# Redesigning a nanobody against a bacterial transcriptional repressor

The target is a transcriptional repressor, or possibly one domain of it, from unclassified Candidatus Marinamargulisbacteria.

Target sequence: MKTFKRRTVISDKVMELLSNSKKPISILQLLSKLKAKKLEPNKSTVYRIIEKLKEKKMVNELVFRNGIAYYELLSNHHHHHFFCNECEFVFCMDTCHLEKNKINVNNMLPNNQFKVFDHDFNLYGTCDNCLKKDKS

Starting nanobody, numbered sequentially along the chain: EVQLVESGGGLVQPGGSLRLSCTASGMITGIYRMGWYRQAPGNQRELAATISSDGTTRYADSVKGRFTISRDKNTVYLQMNSLKPEDTAVYYCHLILLNDYRPNKAYWGQGTQVTVSS

Predicted starting complex, target first:
Amino acid sequence: MKTFKRRTVISDKVMELLSNSKKPISILQLLSKLKAKKLEPNKSTVYRIIEKLKEKKMVNELVFRNGIAYYELLSNHHHHHFFCNECEFVFCMDTCHLEKNKINVNNMLPNNQFKVFDHDFNLYGTCDNCLKKDKS
Amino acid sequence: EVQLVESGGGLVQPGGSLRLSCTASGMITGIYRMGWYRQAPGNQRELAATISSDGTTRYADSVKGRFTISRDKNTVYLQMNSLKPEDTAVYYCHLILLNDYRPNKAYWGQGTQVTVSS
């Protein structure tokens, strides 16, 4: 991978931040975390690192209805997500509920001339923290 | 703690323009997203436009090309051109503080009425 041939403090730190994250994180959040570590790369540098990781199938890119891209390390487990429309909190669900409940998606299509290669499953709503603050 | 103060709403004829402003009172540090949501009678509150601390903007499809969001320090502006009756709503200023992996903090303004009527 071309990015890793140059191996920089920035590239290593990005990988560390992604591996330690319990939820998908955006470029804005990556830059903030790098600044907190006293590393202040250009936004374009972080973007290029992420693009290389995507090319190497090391990260998953998620785009929610807010139009912002979030990144997480690619894993063997397909994840479903909840997105809070009010504060943009993301909760990662552990399993693919279609597989767990043995839902045959091919039966949902008009005939057998359709082929399904993938799916996304995102829930959109208001998280518990934001529901409590509605009274504030 | 942050309070949001909106202004600039009112009554305007179709095709007219309005400029909304929202000032955040209090200290905003770190990364954030700020902007406007709107709610027409009987409808759910929906995004109109946002701007992030790095300058990135986002618009609902229904307002693209007609609305422009901008920022000066703690104040965001929404320039609304070519207004339609469908834009009639209460417009709420919204701020999300995105500083940590903990649940984000969200703040809402009191809302300002925009009415587009001939």
């Amino acid at each position: 991978m071309k990015t890793f041939k140059r191996r920089t403090v920035i590239s290593d730190k990005v990988m560390e931040l992604l591996s330690n994250s319990k939820k998908p994180i955006s470029i804005l959040q990556l830059l903030s975390k790098l600044k907190a570590k006293k590393l202040e790369p250009n936004k374009s540098t972080v973007y290029r690192i992420i693009e290389k990781l995507k090319e190497k199938k090391m990260v998953n890119e998620l785009v929610f209805r807010n139009g912002i891209a979030y990144y997480e390390l690619l894993s063997n487990h397909h994840h479903h997500h909840f997105f809070c429309n009010e504060c943009e909190f993301v909760f990662c669900m552990d399993t693919c509920h279609l597989e767990k409940n043995k839902i045959n998606v091919n039966n949902m299509l008009p005939n057998n001339q359709f082929k399904v290669f993938d799916h996304d499953f995102n829930l959109y709503g208001t998280c518990d923290n934001c529901l409590k603050k509605d009274k504030s | 703690e942050v309070q949001l103060v909106e202004s600039g709403g009112g009554l305007v004829q179709p095709g007219g323009s309005l400029r909304l402003s929202c000032t955040a009172s209090g200290m905003i540090t770190g990364i954030y997203r700020m902007g406007w949501y709107r709610q027409a009678p009987g409808n759910q509150r929906e995004l109109a436009a946002t701007i992030s601390s790095d300058g990135t903007t986002r618009y609902a499809d229904s307002v693209k090309g007609r609305f422009t969001i901008s920022r000066d320090k703690n104040t965001v502006y929404l320039q609304m051109n070519s207004l339609k009756p469908e834009d009639t709503a209460v417009y709420y200023c919204h701020l999300i503080l995105l500083n940590d992996y903990r649940p984000n903090k969200a703040y809402w303004g009191q809302g300002t009425q925009v009415t587009v009527s001939s």

All structures and binding outcomes here are computed predictions, with no measured affinities behind them.

1. I31V is predicted to be neutral. In the starting design, the binder's I31, in CDR1, rests against L28, Q29 and S32 on a target helix. Valine, one carbon shorter, reaches only L28. This suggests that the hydrophobic contact with the leucine matters more than those with its polar neighbors. The starting design remains the running best.

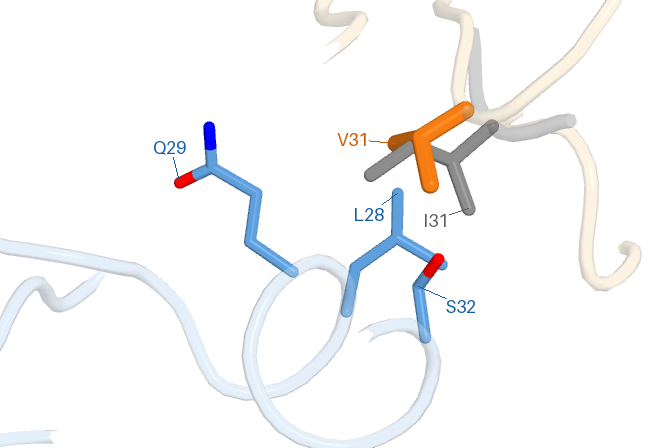
I31V is shown beside target L28, Q29 and S32, with the old side chain in gray, the new one in orange and the target's residues in blue. Here and below, any dashes link polar atoms that lie close in one sampled model; some don't hold up in repeat predictions, and the text doesn't count them.

2. S52P + R102K + P103A is disfavored by the calculation. The original residues only graze the target: S52 in CDR2 at target L28, and R102 and P103 in CDR3 at target K23 and N129. The variant has no reliable docked position, and such faint contacts do not explain why. Moving prolines in and out of loops could alter their shape, but the replacements cannot be judged separately, and none is kept.

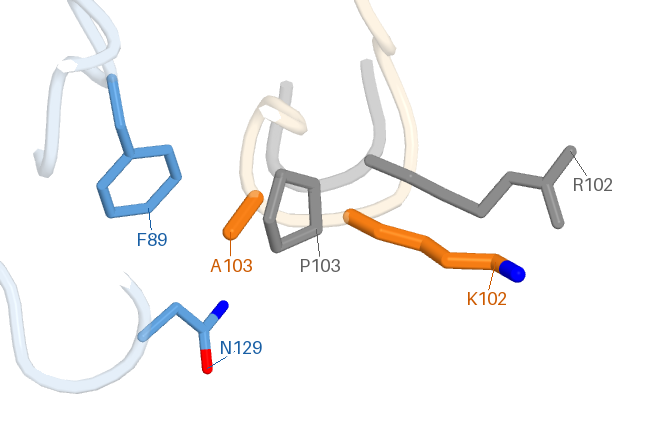
The binder's P103A and R102K are shown with target F89 and N129.

3. S53T + D54E is predicted to bind more weakly. In CDR2, S53 lies at the edge of target L28, while D54 sits against that leucine and forms a salt bridge with target K43. Glutamate keeps the negative charge but carries it farther out, and threonine adds a branch next door. Either might disturb the fit, though the model cannot place the variant well enough to tell. Both are dropped.

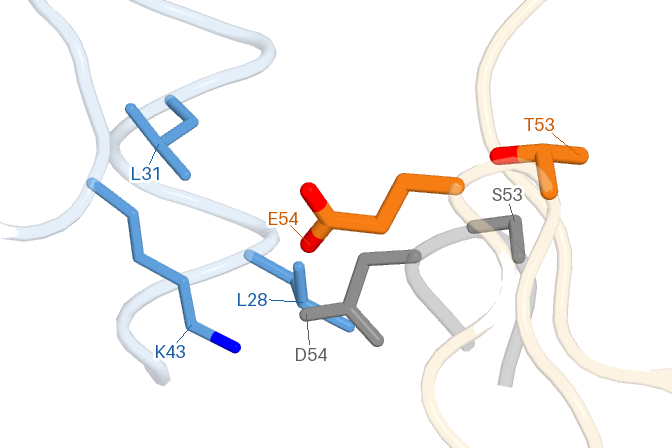
D54E and S53T on the binder appear with target L28, L31 and K43.

4. The calculation disfavors T56Y + R58M + L98F. Beforehand, R58 in CDR2 hydrogen bonds to the backbone of target N66 and lies against target G67. The binder's T56 just reaches target K43, and its L98, in CDR3, brushes target L28, Q29, C87 and E88. No dependable complex emerges afterward. The new aromatic rings may crowd the interface, and methionine cannot make arginine's hydrogen bond, but the cause is unresolved. The running best is unchanged.

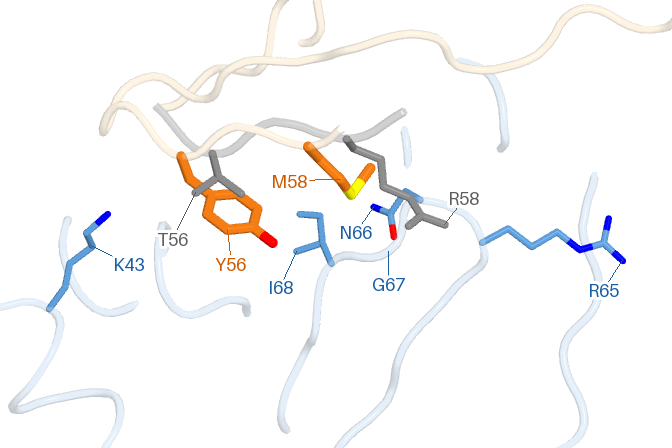
The binder's R58M and T56Y are drawn with target K43, R65, N66, G67 and I68.

5. D54S is predicted to be deleterious. As a lone replacement, it points directly at this CDR2 position. Serine has no charge to pair with target K43 and less side chain to lay against target L28, and the binding mode becomes uncertain. Together with variant 3, this suggests that aspartate's charge, and perhaps its length, suit the site. D54 stays.

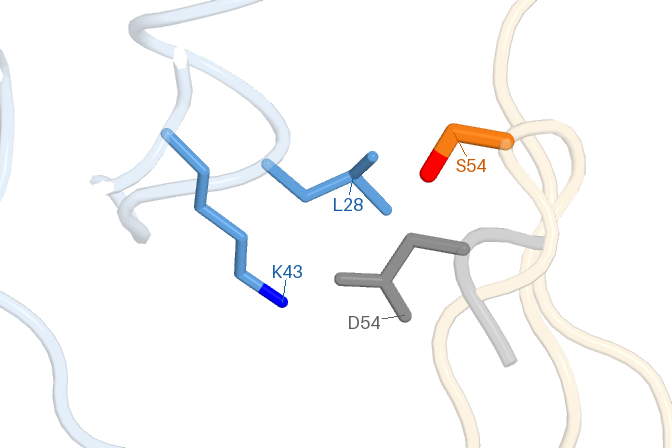
D54S on the binder is shown beside target L28 and K43.

6. S53D + R58K is predicted to weaken binding. Aspartate puts a charge in CDR2 near the hydrophobic target L28 and right beside the binder's own acidic D54. Lysine keeps the charge of R58 but lacks the guanidinium group that could donate the hydrogen bond to the backbone of target N66. With no trustworthy model of the complex, neither explanation can be singled out, and the pair is set aside.

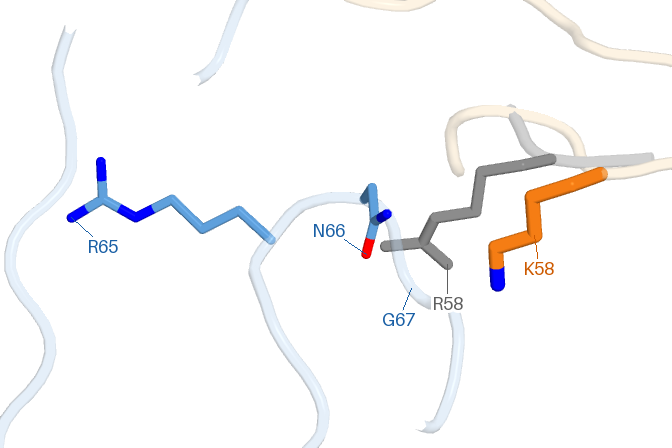
The binder's R58K is shown with target R65, N66 and G67.

7. R33Y + H94N is disfavored by the calculation. R33 in CDR1 leans on target I68 and forms a salt bridge with target E88, while H94 in CDR3 hydrogen bonds to the backbone of target E86. Tyrosine cannot supply the positive charge, and the shorter asparagine may not reach that backbone. The variant does not dock convincingly, so the starting design is still the running best.

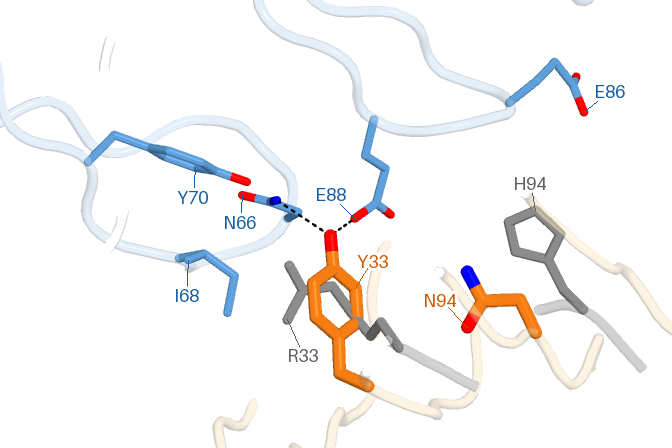
R33Y and H94N on the binder appear with target N66, I68, Y70, E86 and E88.

8. R58I is predicted to bind more tightly. This CDR2 position gives up its hydrogen bond to the backbone of target N66, keeps its contact with target G67 and gains one with target I68. Glycine leaves the target strand exposed, and the neighboring isoleucine offers a hydrophobic partner, so a compact, branched side chain plausibly fits better than a long, charged one. This variant becomes the running best.

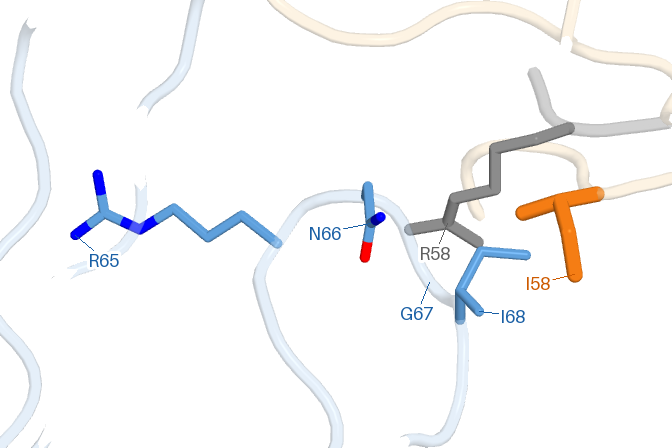
The binder's R58I is drawn with target R65, N66, G67 and I68.

9. I96V + A106G is predicted to be strongly deleterious. In the running best, both CDR3 residues touch target C87. I96 also meets target E88, and the backbone of A106 hydrogen bonds to target K133. Each replacement removes a carbon from this patch, and the binder no longer has a well-defined position. The old contacts alone do not account for so large a drop, and the variant is discarded.

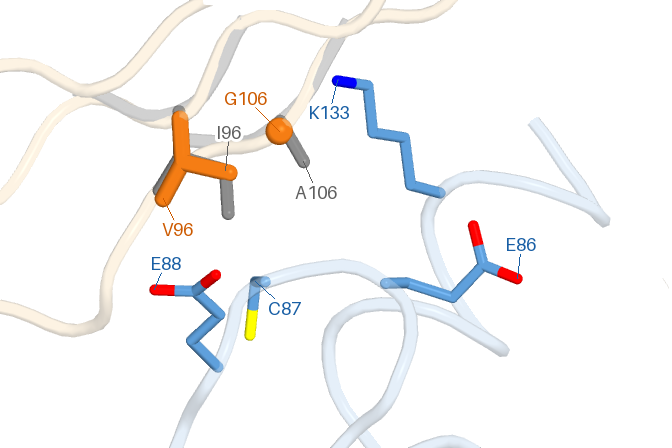
A106G and I96V are shown with target E86, C87, E88 and K133, with the variant laid onto the earlier design's pose.

10. I96V + N99D + R102N is predicted to bind much more tightly. All three lie in CDR3. V96 keeps isoleucine's contacts with target C87 and E88, and position 99 has no persistent partner before or after. R102, which in the running best lies against target F89 and forms a salt bridge with target D128, gives way to an asparagine with no lasting contact. The contacts therefore do not explain the gain. Loop shape or the more negative charge may contribute, but no single replacement can be credited. All three enter the running best.

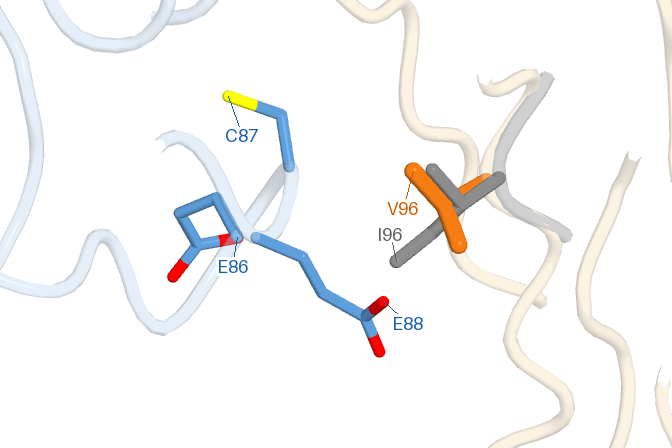
I96V on the binder is shown beside target E86, C87 and E88.

11. The calculation strongly disfavors S52I. The CDR2 serine only skims target L28, so a larger hydrophobic residue might seem a good match, yet the model finds no reliable way to seat the variant. Variant 2 also lost this serine and was disfavored. The position may need a small or polar residue to maintain the loop, although the contacts cannot show that. S52 is retained.

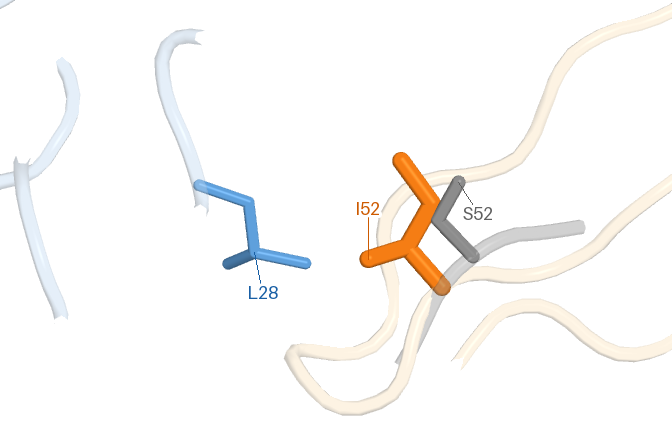
The binder's S52I is shown next to target L28.

12. I58F + D100Y + N104M is predicted to bind far more weakly. Phenylalanine puts a bulky ring in CDR2 where isoleucine fits against target G67 and I68. In CDR3, tyrosine cannot reproduce the salt bridge from D100 to target K33. Methionine lacks the amide of N104, which touches target C87 and hydrogen bonds to its backbone. Any of these could explain the loss of a credible complex, and none is carried forward.

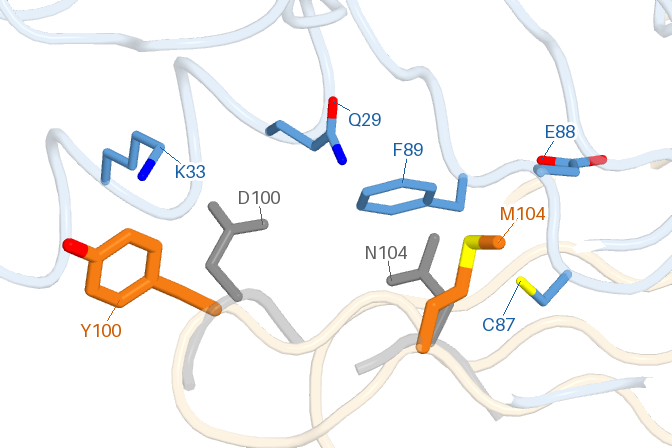
D100Y and N104M appear with target Q29, K33, C87, E88 and F89, with the variant laid onto the earlier design's pose.

13. I58V + A106G is favored by the calculation. V58 in CDR2 still covers target G67 and I68. In CDR3, G106 loses alanine's contact with target C87 and makes a backbone hydrogen bond to target K133. In the binder's framework, Q44 gains a hydrogen bond to target R65 and W108 stops resting against target E86, hinting at a small shift of the whole nanobody. The gain cannot be assigned to either replacement. This new running best contains both V96 and G106, the pair disfavored in variant 9, so their effect apparently depends on the surrounding sequence.

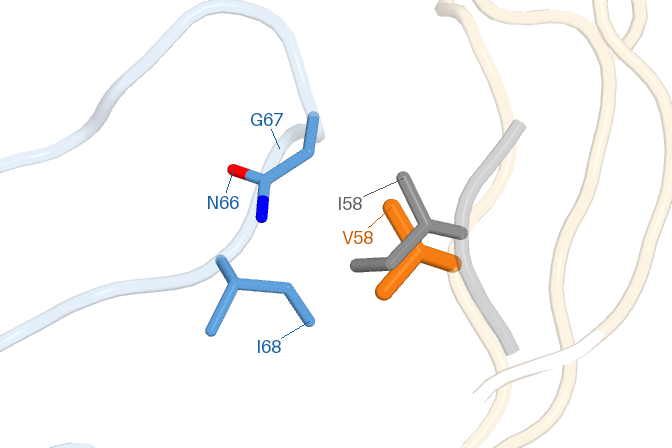
I58V on the binder is drawn with target N66, G67 and I68.

14. R33N is predicted to be highly deleterious. In the running best, this CDR1 arginine lies along target I68 and E88 and forms a salt bridge with the glutamate. Asparagine has neither the reach nor the charge, and the docking becomes unreliable. This isolates a position also changed in variant 7 and suggests that arginine is an anchor of the interface. R33 stays.

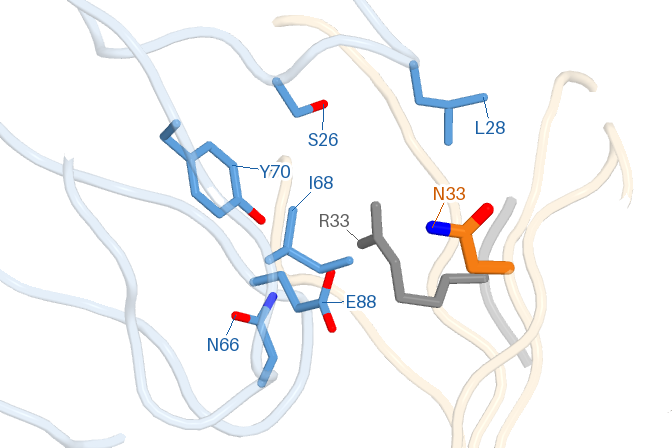
R33N is shown with target S26, L28, N66, I68, Y70 and E88, with the variant laid onto the earlier design's pose.

15. S53M + H94N is predicted to weaken binding greatly. Methionine adds bulk in CDR2 where serine lightly touches target L28, and asparagine again replaces the CDR3 histidine that hydrogen bonds to the backbone of target E86. The variant's placement is uncertain. Every variant changing either position is disfavored, but neither is ever changed alone, so the cause stays open. The running best stands.

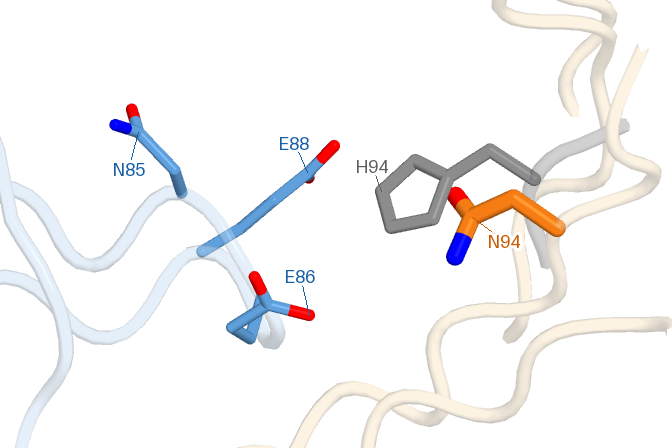
The binder's H94N is shown with target N85, E86 and E88.

The best design overall is variant 13, which carries R58V + I96V + N99D + R102N + A106G relative to the start. It is predicted to bind much more tightly than the starting nanobody, with a confidently modelled interface.

Final sequence: EVQLVESGGGLVQPGGSLRLSCTASGMITGIYRMGWYRQAPGNQRELAATISSDGTTVYADSVKGRFTISRDKNTVYLQMNSLKPEDTAVYYCHLVLLDDYNPNKGYWGQGTQVTVSS

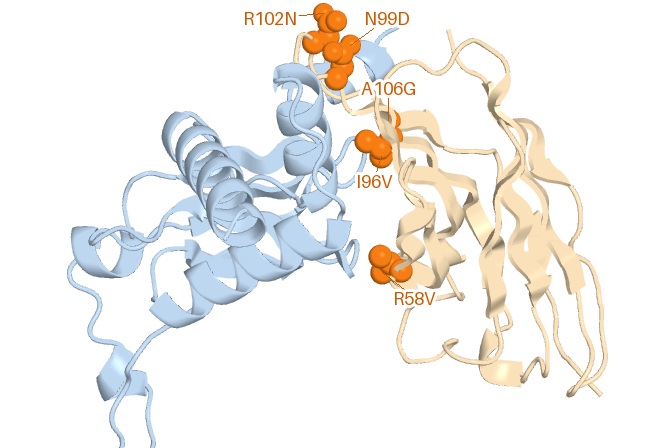
The whole final complex is shown with the target in pale blue, the binder in pale orange and the side chains that differ from the start as orange spheres.

For this target, the predictions favor complementary charges at specific sites. The clearest cases are binder R33 against target E88 and I68, and binder D54 against target K43, which binder T56 also hydrogen bonds. Binder D100 pairs with target K33, though its importance is not tested alone.

They also favor modest, branched hydrophobic side chains: isoleucine or valine at binder position 58 over target G67 and I68, and at position 31 against target L28. Valine at binder position 96 suits target C87 and E88 when accompanied by D99 and N102. Hydrogen bonds complete the modelled interface, from binder H94 and N104 to the backbone of target E86 and C87, and from binder W108, Q44 and G106 to target E86, R65 and K133, respectively.

The calculations argue against neutralizing binder R33 or D54 and against enlarging S52. Less directly, they caution against changing S53 or H94 and against adding aromatic bulk at positions 56, 58, 98 or 100. Trimming positions 96 and 106 together is favored only in the context of the final sequence.